Side-chain replacements in a nanobody against a gelsolin-like protein

The target is a gelsolin-like domain-containing protein from Candidatus Thorarchaeota.

Target sequence: MVNALEMQDDGTSKSVCLNKNTLVSDRVFCVVDNEGKNVFLWLGKEAPVRKRFVGAQTASKLRDEQGTGFRVRSLDEGSEPPQFFNSLEHEEC

Starting nanobody, numbered sequentially rather than by an antibody scheme: QLQLVESGGGLVQAGGSMRLSCAASRNILLITVGWHRQAPGKQRELVAKILFFFISYADSVKGRFTISRDNTKNTVYLQMNSLKVEDTAVYYCAAEDDSGRDAYWGQGTQVTVSS

Here is the predicted structure of the unmutated complex.
């Protein structure tokens, strides 16, 4: 499980422990993958437009905070690459 | 699993300034970290908290206190300006677990504001 950000309706974020079993369709998560130098923006199929928008802004700021070589990868529920699931396997929580 | 150590407290005159530090044992970018304080005989109260770039303050400290984070040092700061005698307390650093509970606590650092 890894530390991640869950986007909230009020435009803030909540710190969560995330693995593939805690992904929920009405939510948006940001995950930092240091090994692959990715900020993953995970978009649940049922996620509201406001959470998707705040998530995109948050992911961009996370990439900037991480520095050189990081990129944002926007992921739709059901189309995640294996690298995303591998990034959730670290023990941070 | 997560260790927090406060430092920077001491004695300061009213109107003065002080900066507290909370050193974490690992990266805290995506962990909610807050400063709490407890005056003698009073309940502990949240002063400020930070998660990534999301910041909030108690009304009693807005405009006077600033929370910040240095990710390269895994450290959260509390800059306290325009200090008042009523700011006298033990200040604690705390981090939330995945349920939003303050589960990790430092040992506390005493701040004493004299008139």
């Amino acid at each position: 499980m890894v530390n991640a950000l869950e986007m909230q309706d009020d435009g803030t974020s909540k710190s969560v422990c995330l693995n593939k079993n805690t992904l929920v369709s009405d939510r948006v998560f940001c995950v930092v993958d240091n090994e692959g130098k990715n900020v993953f923006l995970w978009l649940g199929k049922e996620a509201p437009v406001r959470k998707r928008f705040v998530g995109a802004q948050t992911a961009s700021k996370l990439r900037d905070e991480q520095g050189t070589g990081f990129r944002v990868r926007s992921l739709d529920e059901g189309s995640e690459p294996p690298q995303f699931f591998n990034s959730l396997e670290h023990e941070e929580c | 699993q997560l260790q927090l150590v406060e430092s920077g407290g001491g004695l300061v005159q009213a109107g003065g300034s002080m900066r507290l530090s909370c050193a974490a044992s690992r990266n805290i970018l995506l962990i909610t970290v807050g400063w709490h304080r407890q005056a003698p005989g009073k309940q502990r109260e949240l002063v400020a908290k930070i998660l990534f770039f999301f910041i909030s303050y108690a009304d009693s400290v807005k405009g006077r206190f600033t929370i910040s984070r240095d990710n390269t040092k895994n450290t959260v700061y509390l800059q306290m300006n325009s200090l008042k005698v009523e700011d006298t307390a033990v200040y604690y650093c705390a981090a939330e677990d995945d349920s939003g509970r303050d589960a990790y606590w430092g040992q506390g650092t005493q701040v004493t504001v004299s008139s």

All structures here are computed, and the effect of each replacement is inferred from those predictions rather than measured.

Is binding enhanced by Leu51→Tyr, which replaces a CDR2 leucine resting against the target's Leu5, Lys14 and Ser15? No, predicted binding is greatly diminished, and the starting design remains the baseline. The variant cannot be placed reliably on the target. A plausible reason is that the space beside this target strand fits leucine but not a longer, rigid ring.

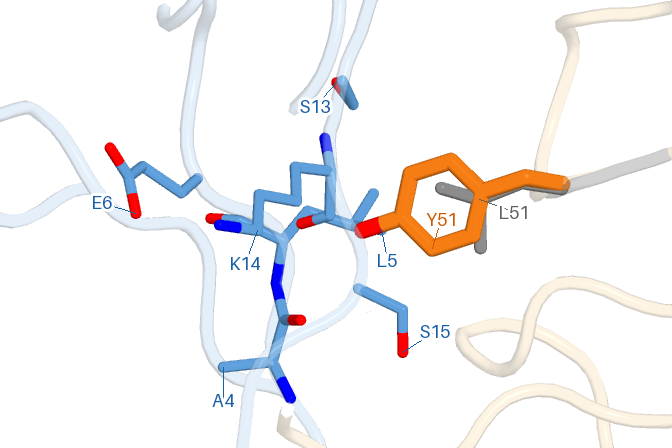
Leu51→Tyr laid onto the baseline's pose, with the old side chain gray, the new one orange and target residues, including Leu5, Lys14 and Ser15, blue. In every panel, a dashed line is a polar contact in that particular model; some don't hold up in repeat predictions, and the text doesn't count them.

The nanobody's Phe54, also in CDR2, lies against the target's Thr12 and Ser13. Is it fair to say that Phe54→Tyr outperforms the baseline? No, predicted performance is on par, and phenylalanine stays. Tyrosine keeps both contacts and adds a hydrogen bond to Ser13, which may only repay the cost of taking its hydroxyl out of water.

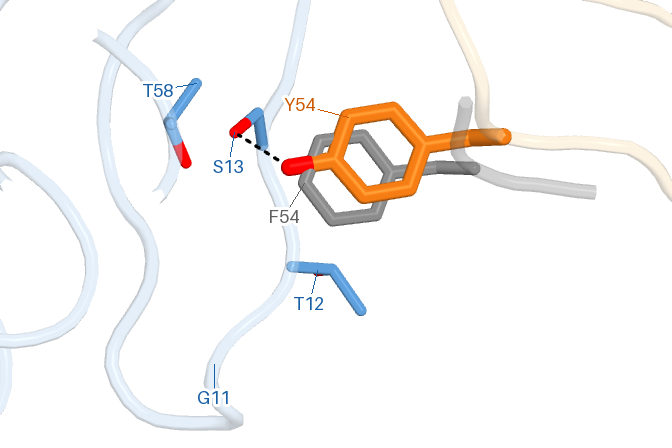
Phe54→Tyr beside the target's Thr12 and Ser13.

In CDR1, Leu30 touches the target's Asn3 and Leu5, while its backbone hydrogen-bonds to Ser15. Does Leu30→Glu improve binding? No, it makes predicted binding far worse, and leucine is retained. No dependable bound arrangement emerges. Burying a charge beside the target's nonpolar Leu5 is probably costly, even though glutamate offers the same backbone for hydrogen bonding.

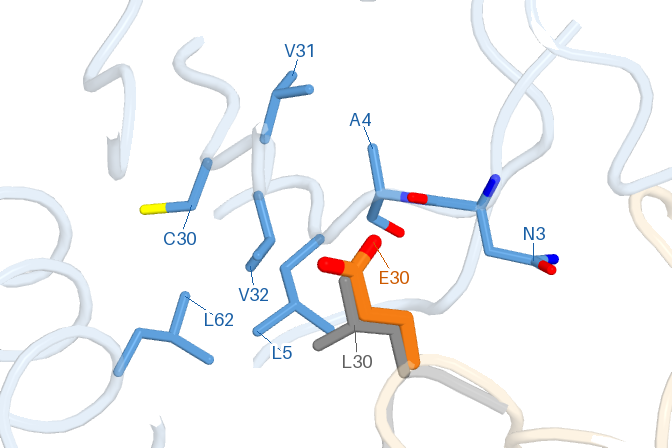
Leu30→Glu laid onto the baseline's pose near the target's Asn3, Leu5, Val32 and Leu62.

Does Leu51→Ile, which reshapes the side chain meeting the target's Leu5, Lys14 and Ser15, sacrifice binding strength? Yes, a great deal of predicted strength is lost, so the baseline stands. The nanobody's placement becomes uncertain. Isoleucine matches leucine in size and greasiness but branches closer to the backbone, which suggests that this position depends on exact shape.

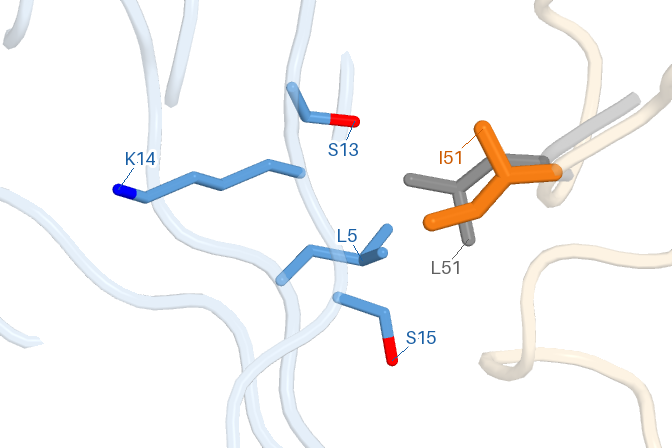
Leu51→Ile with the target's Leu5, Ser13, Lys14 and Ser15.

Leu29 in CDR1 only grazes Leu62, Glu65 and Gln66 on a target helix. Will Leu29→Phe let the nanobody engage the target more strongly? No, it is expected to engage less strongly, and the replacement is dropped. The modelled complex is too uncertain to read contacts from. The ring may crowd the helix or disturb its own loop, since a light contact need not mean spare room.

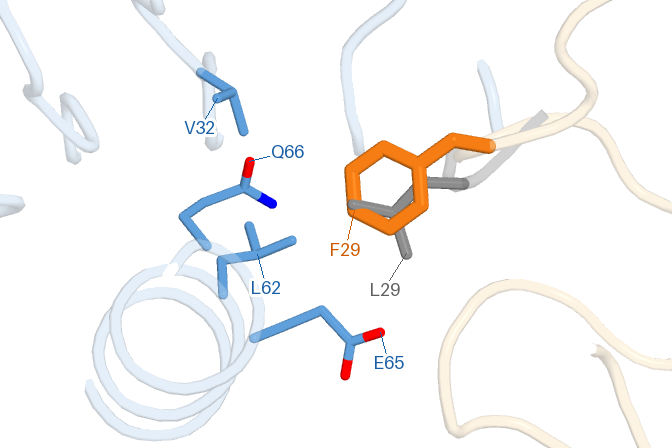
Leu29→Phe near the target's Leu62, Glu65 and Gln66.

Is binding enhanced by Leu51→His, where leucine lies along the target's Leu5, Lys14 and Ser15? No, computed binding is sharply diminished, and Leu51 stays. The prediction settles on no trustworthy complex. Histidine is smaller than tyrosine, but its flat, polar ring seems no better at reproducing leucine's nonpolar fit.

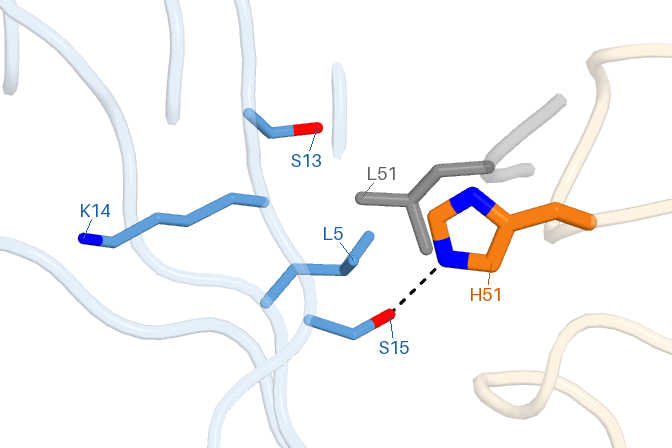
Leu51→His beside the target's Leu5, Lys14 and Ser15.

Phe52 in CDR2 reaches both the target's strand residue Leu5 and its helix residues Thr58, Lys61, Leu62 and Glu65. Is it true that Phe52→Arg outperforms the baseline? No, it is predicted to underperform by a wide margin and is set aside. No reliable binding position is found. Arginine could in principle pair with Glu65, but the likelier effect is a charge forced among the target's leucines, where the ring supplied nonpolar packing.

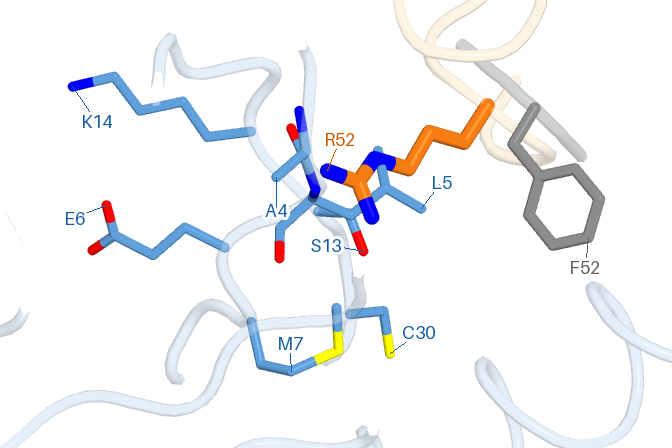
Phe52→Arg laid onto the baseline's pose near the target's Leu5, Glu6, Met7 and Ser13.

Does Phe53→Ile, replacing a CDR2 ring that leans on the target's Lys61, improve binding? Yes, predicted binding improves greatly, and this variant becomes the baseline. Isoleucine touches the same lysine, so the contacts alone do not explain the gain. A compact side chain may sit more easily beside the helix, or its branching may favor a suitable loop shape.

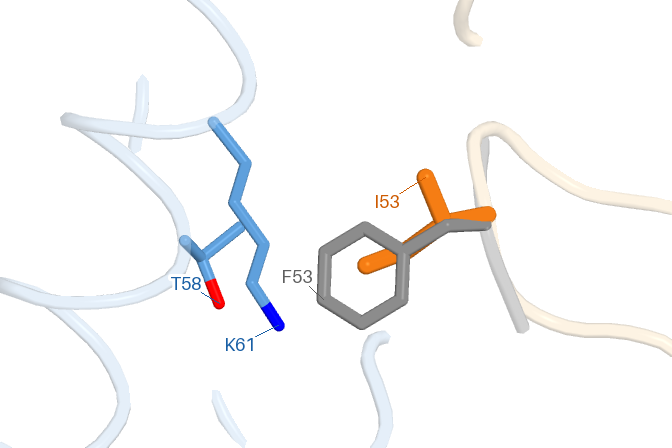
Phe53→Ile with the target's Thr58 and Lys61.

The nanobody's Ile53 now rests on the target's Lys61. Does Ile53→Trp sacrifice binding strength? Yes, modelled strength falls steeply, and isoleucine is kept. Tryptophan still reaches Lys61, so touching that residue is not enough. With both aromatic residues far behind isoleucine, the position seems ill suited to bulky rings.

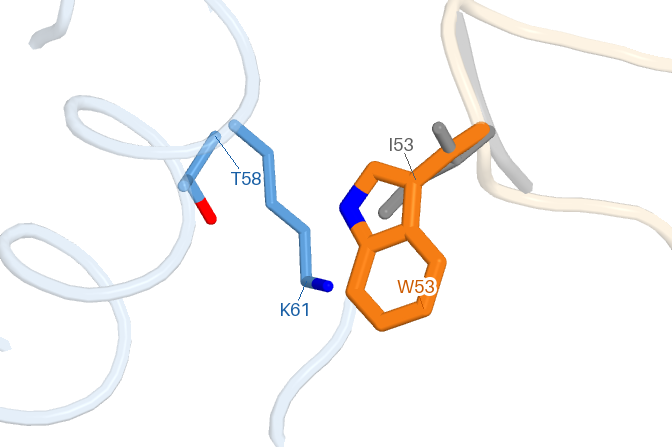
Ile53→Trp beside the target's Thr58 and Lys61.

Will Leu51→Asp, at the nanobody's contact with the target's Leu5, Lys14 and Ser15, let it engage more strongly? No, far less strongly in the prediction, and the baseline is unchanged. The variant has no well-defined place on the target. Any attraction to Lys14 apparently cannot make up for losing leucine's fit and stripping water from a short, charged side chain.

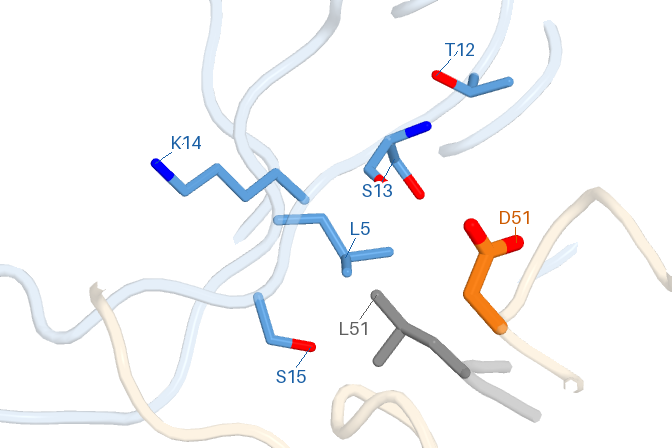
Leu51→Asp near the target's Leu5, Lys14 and Ser15.

Is binding enhanced by Phe54→Gln, which exchanges the ring lying on the target's Thr12 and Ser13 for a flexible amide? Yes, predicted binding is enhanced, and Gln54 joins Ile53 in the baseline. Glutamine keeps both contacts and forms a hydrogen bond to the backbone of Ser13. Tyrosine also bonds to that residue, without benefit, so the gain may reflect the backbone partner or a slimmer side chain that better suits this polar stretch of strand.

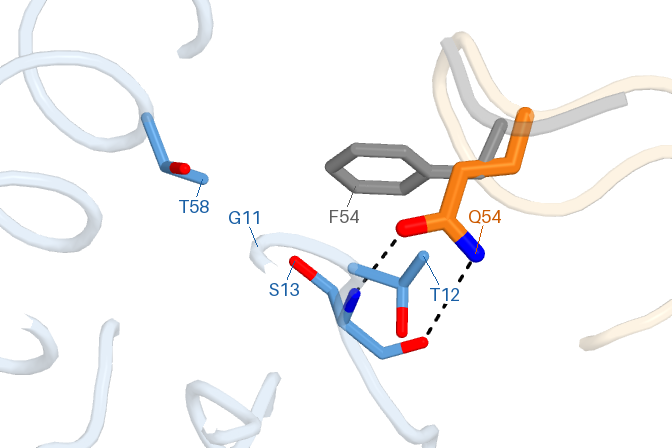
Phe54→Gln with the target's Gly11, Thr12 and Ser13.

In this baseline, the nanobody's Leu30 nestles against the target's Asn3, Ala4 and Leu5 and keeps its backbone hydrogen bond to Ser15. Is it accurate to say that Leu30→Tyr outperforms the baseline? No, its computed performance is far poorer, and leucine remains. The bound arrangement is left unresolved. Tyrosine is uncharged, so size and shape probably matter here along with polarity.

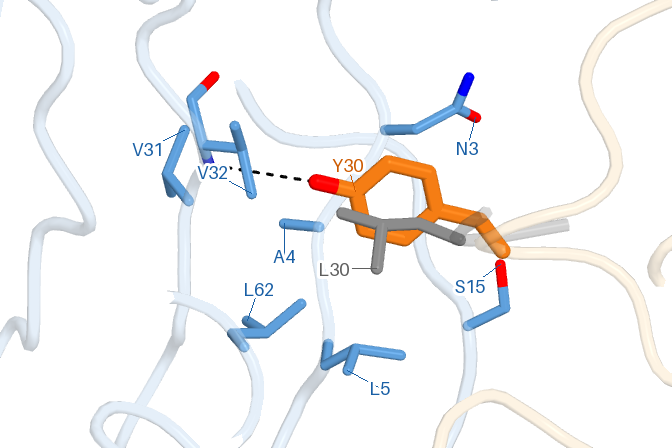
Leu30→Tyr among the target's Asn3, Ala4, Leu5 and Ser15.

Does Thr32→Val, at a CDR1 position that just brushes the target's Ser15, improve binding? Yes, predicted binding improves, and Val32 is carried forward with Ile53 and Gln54. Valine touches Ser15 just as lightly, so the contacts offer no explanation. Exchanging a hydroxyl for a methyl at nearly constant size may help the nanobody's own packing beneath its loops.

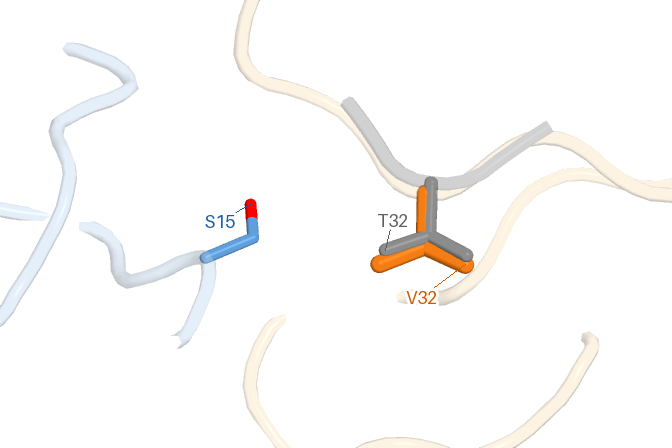
Thr32→Val near the target's Ser15.

Arg26 in CDR1 hydrogen-bonds to the target's Asn3 and to the backbone of its Glu92, and also rests against that glutamate. Does Arg26→His sacrifice binding strength? No, predicted strength is roughly preserved, though with no clear gain the baseline keeps arginine. Histidine makes no consistent contact with the target, while the nanobody's framework residue Asn71 gains packing against the target's Glu65. Arginine's bonds may be worth little in competition with water, or the added contact may offset their loss.

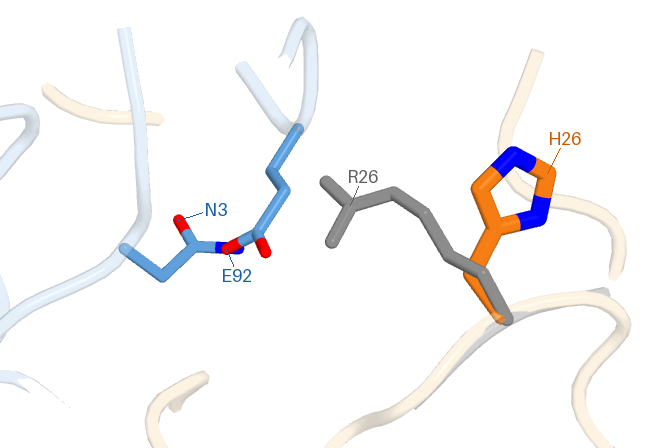
Arg26→His with the target's Asn3 and Glu92.

Will Ile31→Phe, enlarging a CDR1 side chain that sits against the target's Asn3, let the nanobody engage more strongly? No, it is expected to engage much less strongly, and isoleucine stays. The ring still meets Asn3, and the nanobody's Leu29 now presses on the target's Glu65. However, its Arg26 loses the hydrogen bond to Asn3, and its Ile53 parts from the target's Lys61. Changes in both loops suggest that the extra bulk shifts how the whole nanobody sits.

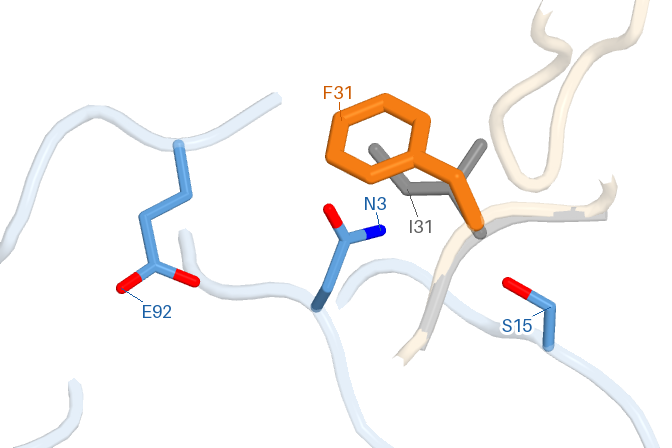
Ile31→Phe near the target's Asn3, Ser15 and Glu92.

Is binding enhanced by Leu30→Lys, replacing the leucine that touches the target's Asn3, Ala4 and Leu5 and bonds through its backbone to Ser15? No, modelled binding is severely diminished, and the replacement is not kept. No credible docking emerges. Since both charges and tyrosine all fare badly, the site appears to need a nonpolar side chain of about leucine's size.

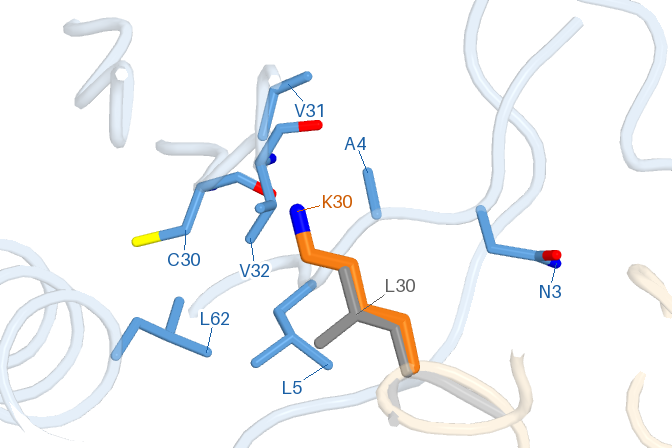
Leu30→Lys laid onto the baseline's pose near the target's Asn3, Ala4, Leu5 and Val32.

Is it fair to say that Ile53→Val, which trims one carbon from the side chain touching the target's Lys61, outperforms the baseline? No, predicted performance is on par, and Ile53 is retained. Valine has no persistent contact with the target, yet does about as well. This suggests that isoleucine's advantage over the aromatic residues comes more from its compact, branched shape than from touching Lys61.

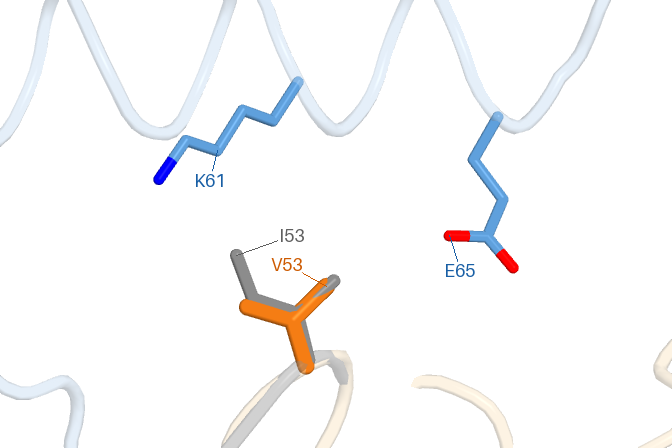
Ile53→Val beside the target's Lys61 and Glu65.

The best design overall combines Thr32→Val, Phe53→Ile and Phe54→Gln. It is predicted to bind far better than the starting nanobody, and its interface is modelled with confidence.

Final sequence: QLQLVESGGGLVQAGGSMRLSCAASRNILLIVVGWHRQAPGKQRELVAKILFIQISYADSVKGRFTISRDNTKNTVYLQMNSLKVEDTAVYYCAAEDDSGRDAYWGQGTQVTVSS

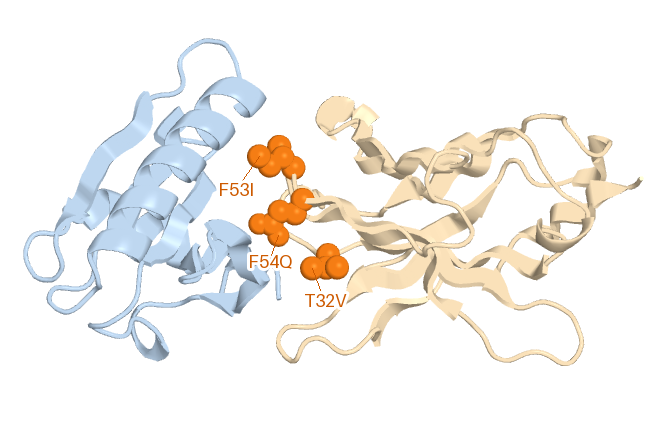
The whole final complex, with the target pale blue, the nanobody pale orange and the changed side chains Val32, Ile53 and Gln54 as orange spheres.

The predictions favor a binder that gathers nonpolar side chains around the target's Leu5. The nanobody's Leu30, Leu51 and Phe52 all meet that residue, and Phe52 bridges to Lys61, Leu62 and Glu65 on the target helix. Every replacement tried at these three positions weakens predicted binding greatly, so they appear to carry the interface and are best left as two leucines and a phenylalanine.

Around that core, the predictions favor modestly sized side chains on the nanobody: isoleucine or valine at 53, valine over threonine at 32, and a glutamine at 54 that can reach the backbone of the target's Ser13. Position 26 accepts histidine about as well as arginine. In the final model, framework residues Arg69 and Asn71 form a salt bridge and a hydrogen bond, respectively, with the target's Glu65, and Asp98 in CDR3 touches the target's Cys17, but no variant tests these residues directly.

The predictions argue against charges at nanobody positions 30, 51 and 52, against aromatic rings at 29, 30, 31, 51 and 53, and against even a change of branching at 51. Overall, they favor preserving the core's close fit and refining its surroundings without adding bulk.